# Side chains at the interface: a minibinder for a UPF0033 protein

The target is a UPF0033 domain-containing protein from Alphaproteobacteria, and the sequence here may be just one domain of it. Its site combines helical surface with neighbouring loops.

Target sequence: MVVDAEGLVCPWPVLKARKALNTLAAGAVIEVIATDPASYIDIPAFCDTGGHVLLDQRRDGPRFVYRVRKGAGD

Starting binder, 89 residues: SNSDAMMAADIEEVKPMVKEEKGDIRRYMKKMLKNMLKAMKAAGAKVEVEIEEDEDEEKVDDKEIEKLISALPKKYQKNYKAFFDLLKQ

Co-folded model of the target and the binder:
Amino acid sequence: MVVDAEGLVCPWPVLKARKALNTLAAGAVIEVIATDPASYIDIPAFCDTGGHVLLDQRRDGPRFVYRVRKGAGD
Amino acid sequence: SNSDAMMAADIEEVKPMVKEEKGDIRRYMKKMLKNMLKAMKAAGAKVEVEIEEDEDEEKVDDKEIEKLISALPKKYQKNYKAFFDLLKQ
Repeated sequence: MVVDAEGLVCPWPVLKARKALNTLAAGAVIEVIATDPASYIDIPAFCDTGGHVLLDQRRDGPRFVYRVRKGAGD
Repeated sequence: SNSDAMMAADIEEVKPMVKEEKGDIRRYMKKMLKNMLKAMKAAGAKVEVEIEEDEDEEKVDDKEIEKLISALPKKYQKNYKAFFDLLKQ
């Protein structure tokens, strides 16, 4: 599942990713695409707080790409 | 692209989640604000708000959040203020 957060300024990329993960089972992987550099701070913090695994965090030109695996949750 | 129109649609999409998960999202908001300010300070930006590393993150004071938002660059203040207003409803 790809979450398109291009053009969104924080905290909106995190909120969009959270909504997408809420629709998925534990172990599912999403890809988040953002352009706001602050997402490089917000996405890892979201994963840490929410118990998700940040599998990949990279820059692709003007885009930041994150792969997040949904944790077991609570 | 039409970033203003995209932002409005994305806000409406997440609005029900924000209202149903207010407590968890308030904690995320406080942590995200603190992490952003810490990164700015580490990059040499002038941060006039004291960023506490204390462990009482589950106790969220609205006045503290407003103070943290005010310390952000203008670019982020508008968005975090709009987000905080959703949490107040």

The target offers nonpolar surface at L8, V9, P11, W12, V14, L15, I41 and F46, basic side chains at K16, R18 and K19, and acidic ones at D36 and D42. The binder meets them with helices 1 and 3.

Every verdict on binding here comes from prediction, and the structures too are computed rather than measured. Each variant is made from the current lead, the best design so far, and compared with it.

## Along helix 1

Is this binder improved by M6A, Y28E and M36V together? It appears not; predicted binding stays about the same. Binder Y28 rests against target F46, and E28 keeps that contact while adding a salt bridge to target R18. The two methionines only graze the target to begin with. The new charge pair brings no net gain in this company, so the starting design remains the lead.

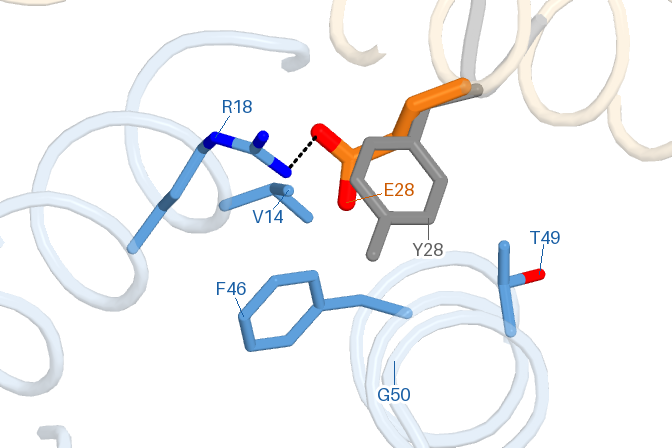
Y28E near target V14, R18 and F46, with the old side chain in gray, the new one in orange and target residues in blue. These views use one predicted model apiece and draw its polar contacts as dashes; a bond that most other predictions lack is treated as absent in the text.

Is there any binding benefit from I25W? None; it is a predicted liability. Binder I25 lies against target R18, whereas the tryptophan variant cannot be placed reliably on the target. A reasonable inference is that the indole is too bulky for a space that suits isoleucine.

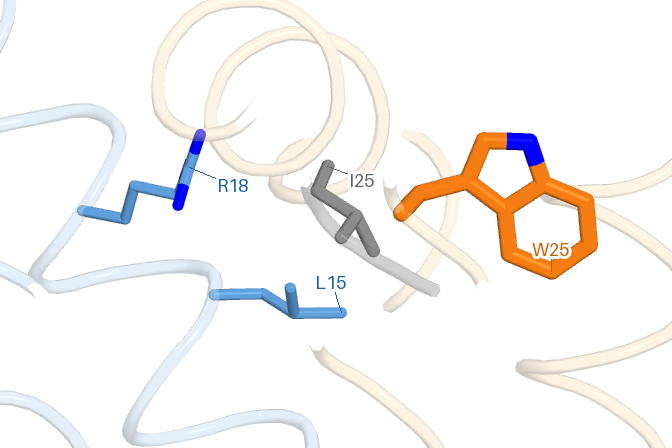
I25W near target L15 and R18, with the variant laid onto the earlier design's pose.

Does binding drop with E13G? No, it is predicted to hold steady. Binder E13 leans on target K19 and forms a salt bridge with it. Glycine gives up both but makes a backbone hydrogen bond to the same lysine, while binder L86 reaches target W12. The salt bridge seems dispensable here, and the lead stands.

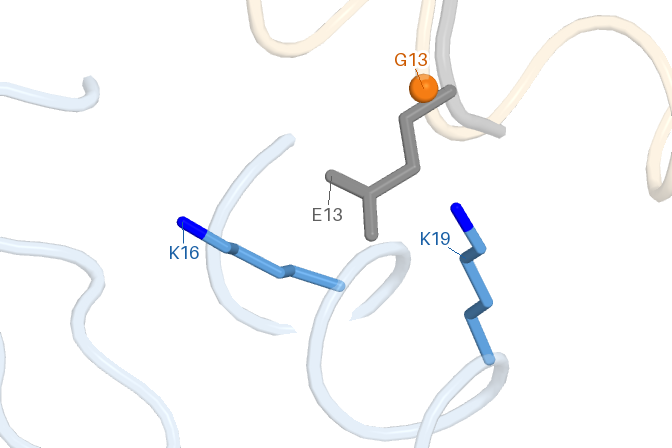
E13G beside target K16 and K19.

What is the call on D10E, K31A and A39K: keep, cut or indifferent? Indifferent; modelled binding is flat. Binder E10 still touches target L8 and now reaches K16. The salt bridge to target D48 passes from binder K31 to K39, while binder Y76 loses its hydrogen bond to target D36. Gains and losses may simply cancel.

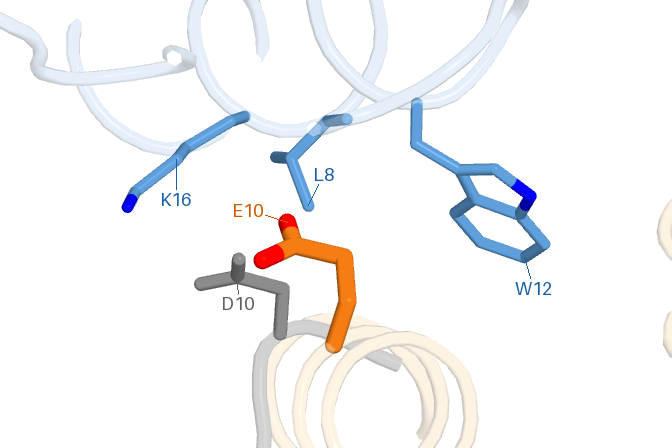
D10E among target L8, W12 and K16.

How does S3L alter the interaction? It leaves the predicted interaction essentially unaltered. Position 3 sits near the start of helix 1, where neither serine nor leucine makes lasting contact with the target. A nonpolar side chain has little to offer without a partner surface.

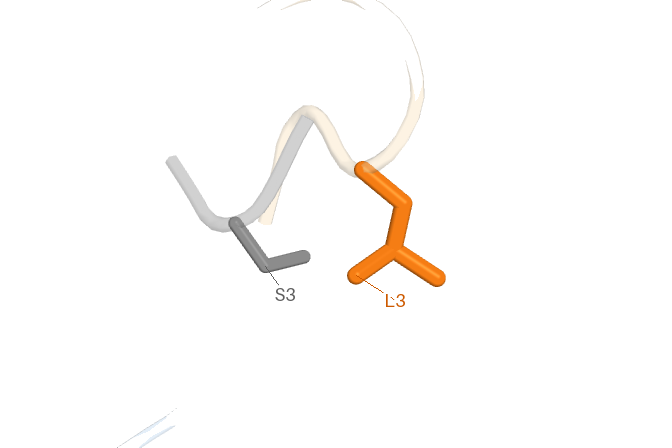
S3L, with the old binder laid onto the new pose and no target residue close enough to draw.

## Where helices 1 and 3 share the site

Is the binder improved by Y28M with N79S? It appears so; predicted binding improves, and this variant becomes the current lead. On helix 1, M28 keeps the tyrosine's contact with target F46 and adds target V14 and R18, perhaps because a flexible chain fits where a rigid ring cannot. On helix 3, N79 rests against target W12, while S79 hydrogen-bonds to it and to the backbone of target V9 and C10. Either change, or both, could supply the gain.

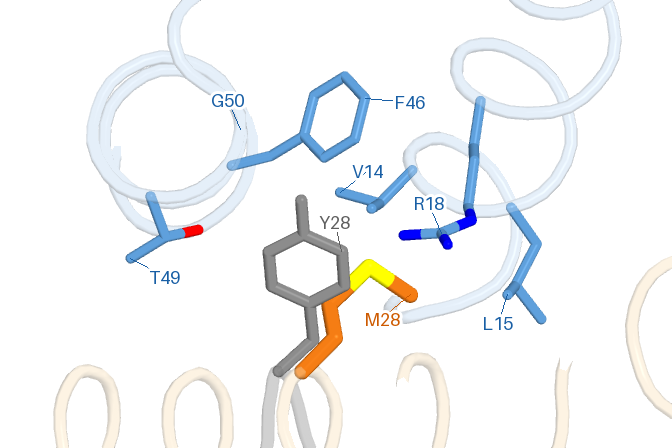
Y28M among target V14, L15, R18 and F46.

Does any benefit come from M32L, S79H and F83L? Yes, a predicted benefit, and all three pass into the lead. Binder L32 trades target P11 for A45 and F46. Binder H79 gives up the serine's backbone hydrogen bonds, but lies against target V9 and W12 and still hydrogen-bonds to W12. Binder L83 keeps target P11 and L15 and adds W12. Fuller enclosure of that tryptophan is a plausible reason, though this variant cannot separate the three changes.

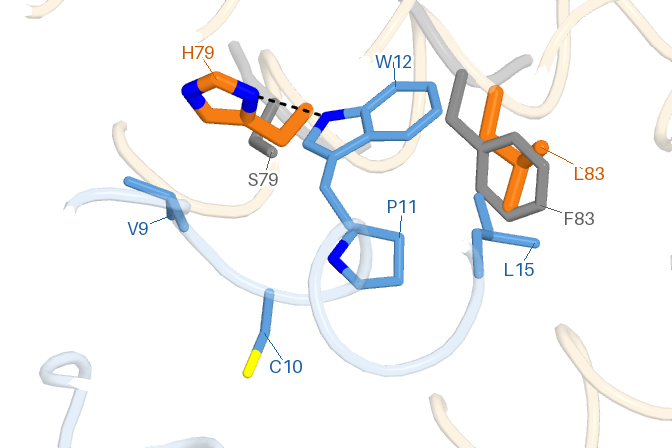
S79H and F83L beside target V9, P11, W12 and L15.

Consider L32Y, H79F and L83F: does binding drop? Yes, predicted binding drops sharply. In the lead these positions cover target residues including W12, V14 and D42, but the variant has no dependable placement. Earlier leads carry F83, so suspicion falls more on the other two changes: Y32 may crowd the target's helices, and F79 cannot make the histidine's hydrogen bond.

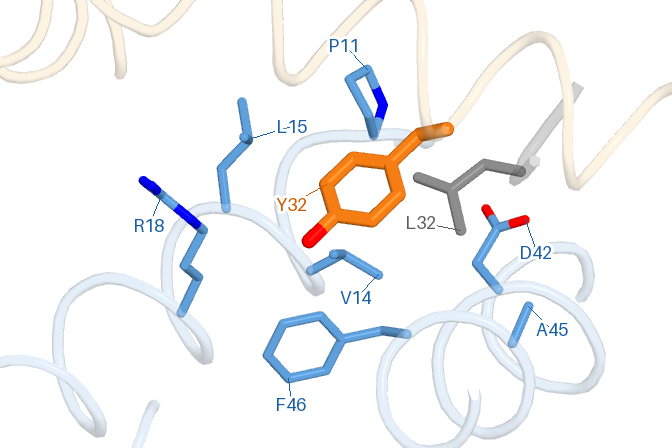
L32Y among target V14, D42, A45 and F46.

Should K31E with L86Y be kept, cut or met with indifference? Indifference; computed binding is level, and the lead stays. Binder position 31 touches target T49 with either charge. On helix 3, Y86 settles against target W12, which L86 only brushes, yet that added contact brings no evident reward.

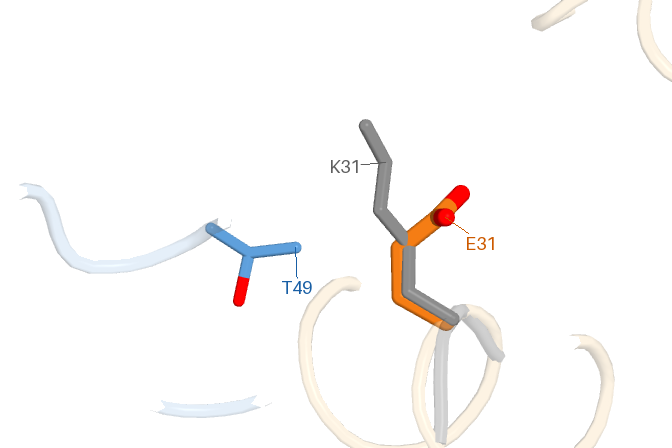
K31E beside target T49.

What does the reversal L32M do to the interaction? It leaves it about the same in the prediction. Binder M32 regains target P11 and lets go of A45 and F46, while both side chains touch target V14 and D42. L32 stays in the lead, but the earlier gain now seems more likely to come from S79H, F83L or the pair.

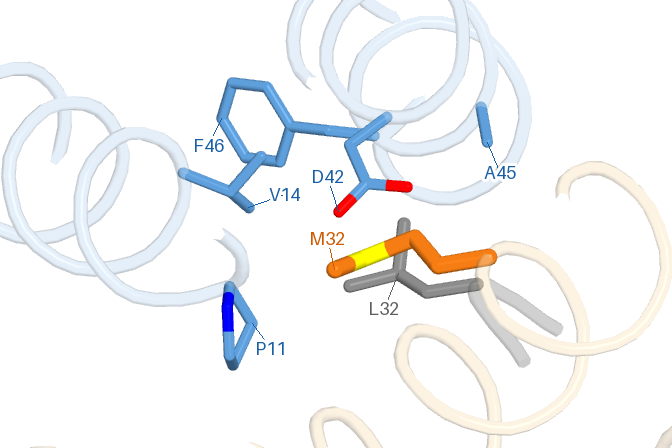
L32M among target P11, V14, D42, A45 and F46.

## Facing the target's basic helix and the loop before it

Do M17L and K31I improve the binder? It appears not; predicted binding hardly moves. Binder L17 retains target R18 and K19 but loses L15, which binder M28 now touches, possibly compensating. Binder I31 meets target T49 as the lysine does, another sign that this position is permissive.

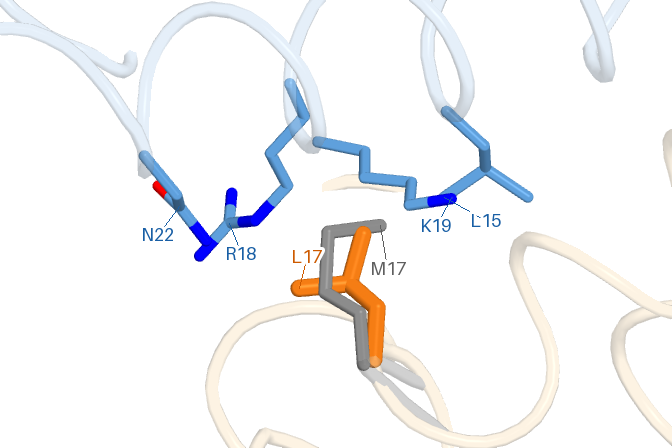
M17L beside target L15, R18, K19 and N22.

Is anything gained from E13Q, M17W and I25Q? Nothing; the set is a severe predicted liability. The original side chains together cover target L15, R18 and K19, and no trustworthy arrangement emerges for their replacements. Since position 13 tolerates even glycine in the starting design, bulk at 17 or polarity at 25 is the likelier cause, though neither is isolated.

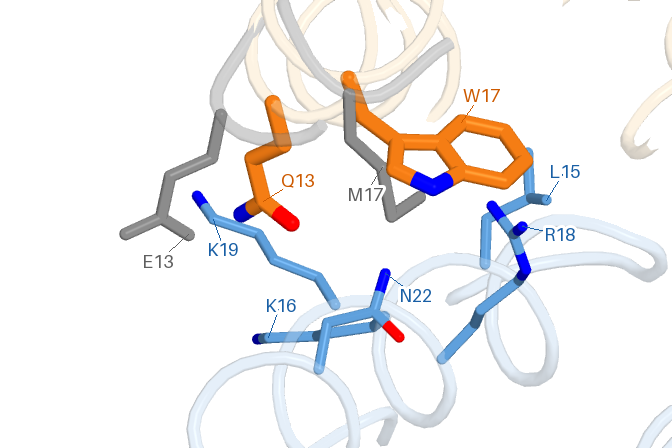
M17W and E13Q near target L15, K16, R18 and K19.

Does binding fall with D10V? No, it is predicted to climb, and V10 joins the lead. Binder D10 touches target L8 and forms a salt bridge with K16. Valine sacrifices the charge pair but touches both residues and adds target W12. Nearby, binder M6 settles against target G7 and L8, and binder M7 shifts from L8 to W12. This lone change suggests that covering the nonpolar patch is worth more than the salt bridge.

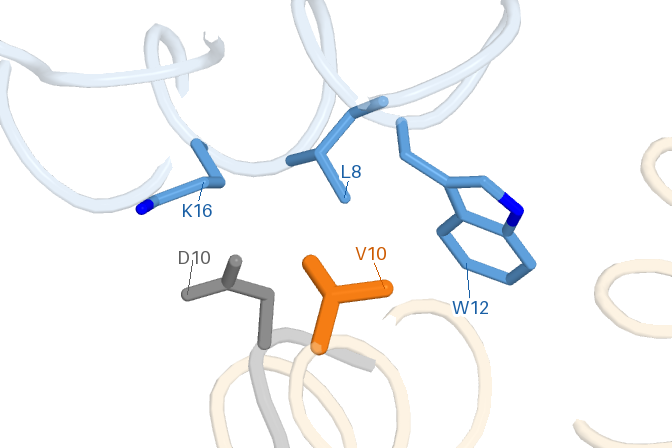
D10V among target L8, W12 and K16.

What is the verdict on M6D, E13K and A82L: keep, cut or indifferent? Cut; modelled binding worsens. Binder D6 loses the methionine's hold on target G7 and L8. Binder K13 replaces salt bridges to target K16 and K19 with a like charge, which may repel them. On helix 3, L82 makes less contact with target W12 than the smaller alanine does. Any of these could contribute.

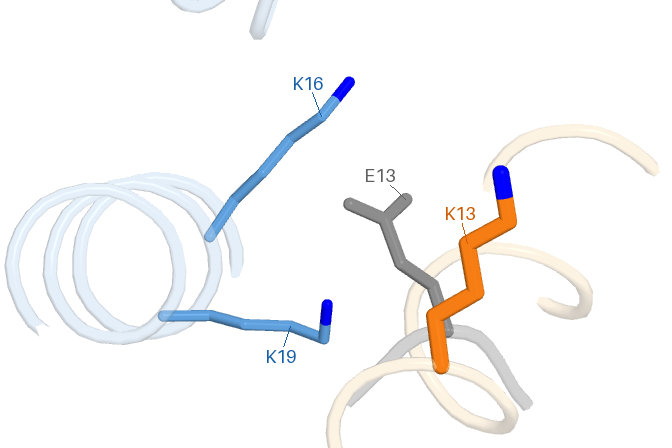
E13K beside target K16 and K19.

## Across the target's helices and loops

How do I25L, H79D and L86W affect the interaction? The predicted interaction is greatly diminished. In the lead, I25 touches target L15 and R18, H79 sits against target V9 and W12, and L86 skims W12. The variant yields no reliable complex to compare. Burying an aspartate beside nonpolar groups could be costly, but so could the altered branching at 25 or the large ring at 86.

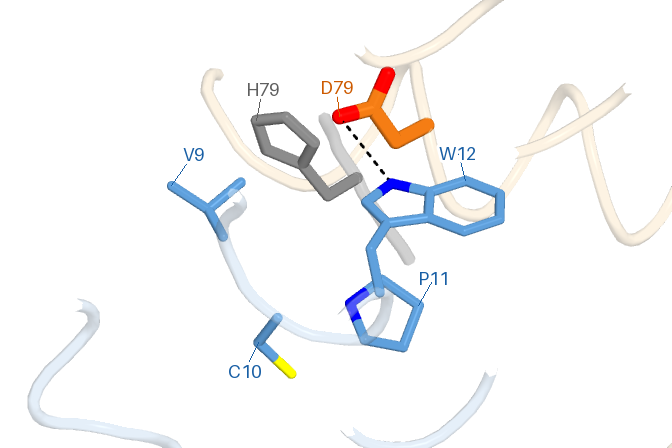
H79D near target V9, C10, P11 and W12.

Is the binder better with E13R and V18N? It appears not; predicted binding is far worse. The binder adopts a different pose, with R13 meeting target P44 and D48, away from the K16 and K19 that pair with E13. Binder V18 lightly touches target L15, and N18 has no lasting contact. Charge repulsion or the loss of a nonpolar residue supporting helix 1 might explain the move.

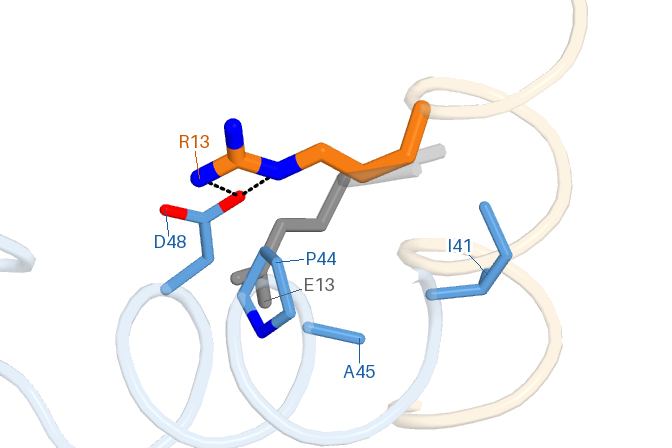
E13R near target I41, P44, A45 and D48, with the old binder laid onto the new pose.

Do M36F and Y80R bring any benefit? None; together they are a major predicted liability. Binder M36 lies against target A38 and I41, while binder Y80 covers target P11 and hydrogen-bonds to D42. Arginine might seem a natural partner for that aspartate, but the variant finds no convincing position. Crowding at 36 and loss of the ring at 80 are both candidate causes.

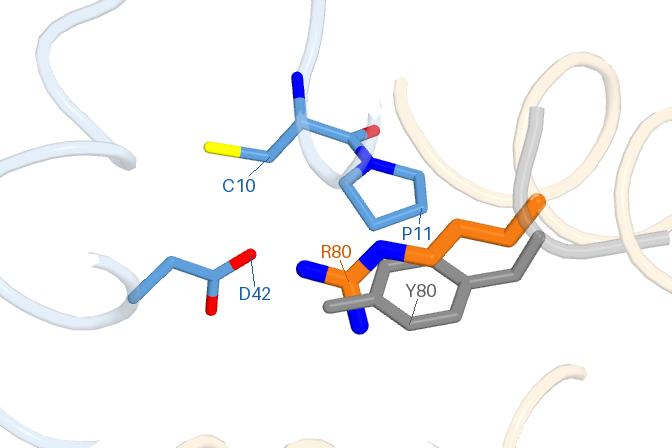
Y80R near target C10, P11 and D42, with the variant laid onto the earlier design's pose.

Take M6Y, V14Y and K31R: does binding drop? Yes, it drops in the prediction. Binder Y14 keeps the valine's contacts with target W12 and L15 and adds K16 and K19. Binder Y6 gains a hydrogen bond to the backbone of target V9, and R31 still meets target T49. However, binder M7 loses target W12, and binder V10 loses target L8 and K16. The larger rings may win their contacts at their neighbours' expense.

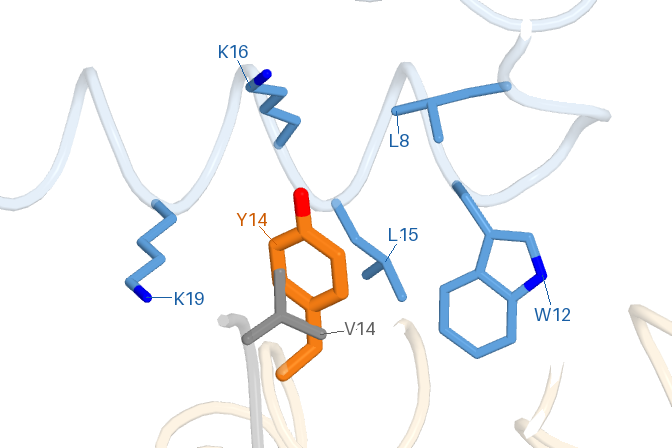
V14Y among target L8, W12, L15, K16 and K19.

Keep, cut or indifferent for V18W, Y76M and Y80F? Cut; computed binding worsens greatly. In the lead, Y76 spans target V9, C10, D36 and A38, and the two binder tyrosines hydrogen-bond to target D36 and D42. Their replacements lack hydroxyls, while W18 adds bulk where valine just reaches target L15. With no credible model of the complex, the contacts cannot say which change matters most.

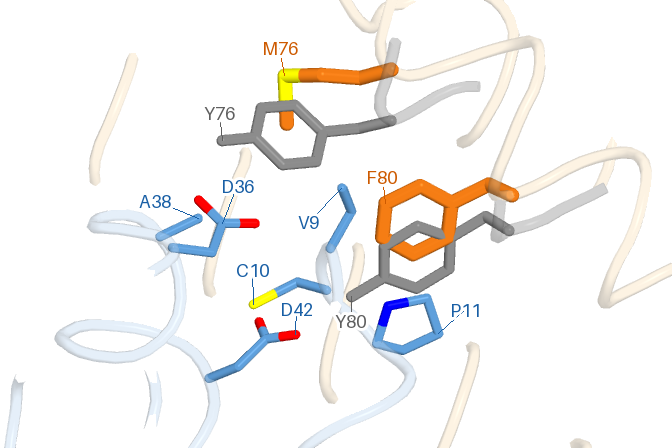
Y76M and Y80F near target V9, P11, D36 and D42, with the variant laid onto the earlier design's pose.

## The whole interface

The best design overall is the D10V variant, which also carries Y28M, M32L, N79H and F83L relative to the start. Its predicted binding is far better than the starting design's, and its interface is modelled with confidence.

Final sequence: SNSDAMMAAVIEEVKPMVKEEKGDIRRMMKKLLKNMLKAMKAAGAKVEVEIEEDEDEEKVDDKEIEKLISALPKKYQKHYKALFDLLKQ

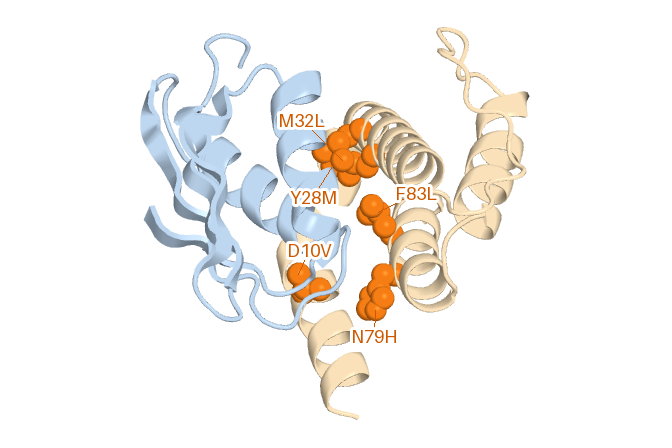
The final complex, with the target in pale blue, the binder in pale orange and side chains that differ from the start as orange spheres.

What, then, does this target want? The predictions favor a close nonpolar surround for target W12, supplied by binder M7, V10, I11 and V14 on helix 1 and A82 and L83 on helix 3, with H79 adding a hydrogen bond. Valine over aspartate at binder position 10 is the clearest single gain. Further along, they favor aliphatic side chains of moderate size: methionine or leucine at 17 and 32, isoleucine at 25 and methionine at 28, together covering target V14, L15, R18 and F46.

Polar contacts complete the favored design. Binder E13 and E21 face the target's basic helix, and binder Y76 and Y80 hydrogen-bond to target D36 and D42, although neither tyrosine is tested alone. Binder positions 3 and 31 appear tolerant.

The predictions disfavor tryptophan at binder position 25. With less certainty about the individual cause, they also disfavor combinations that put large rings at 14, 17, 18, 32 or 36, a positive charge at 13, aspartate or phenylalanine at 79, or replacements for the two helix 3 tyrosines. On the whole, they favor side chains that fit the nonpolar surface over added bulk or extra salt bridges.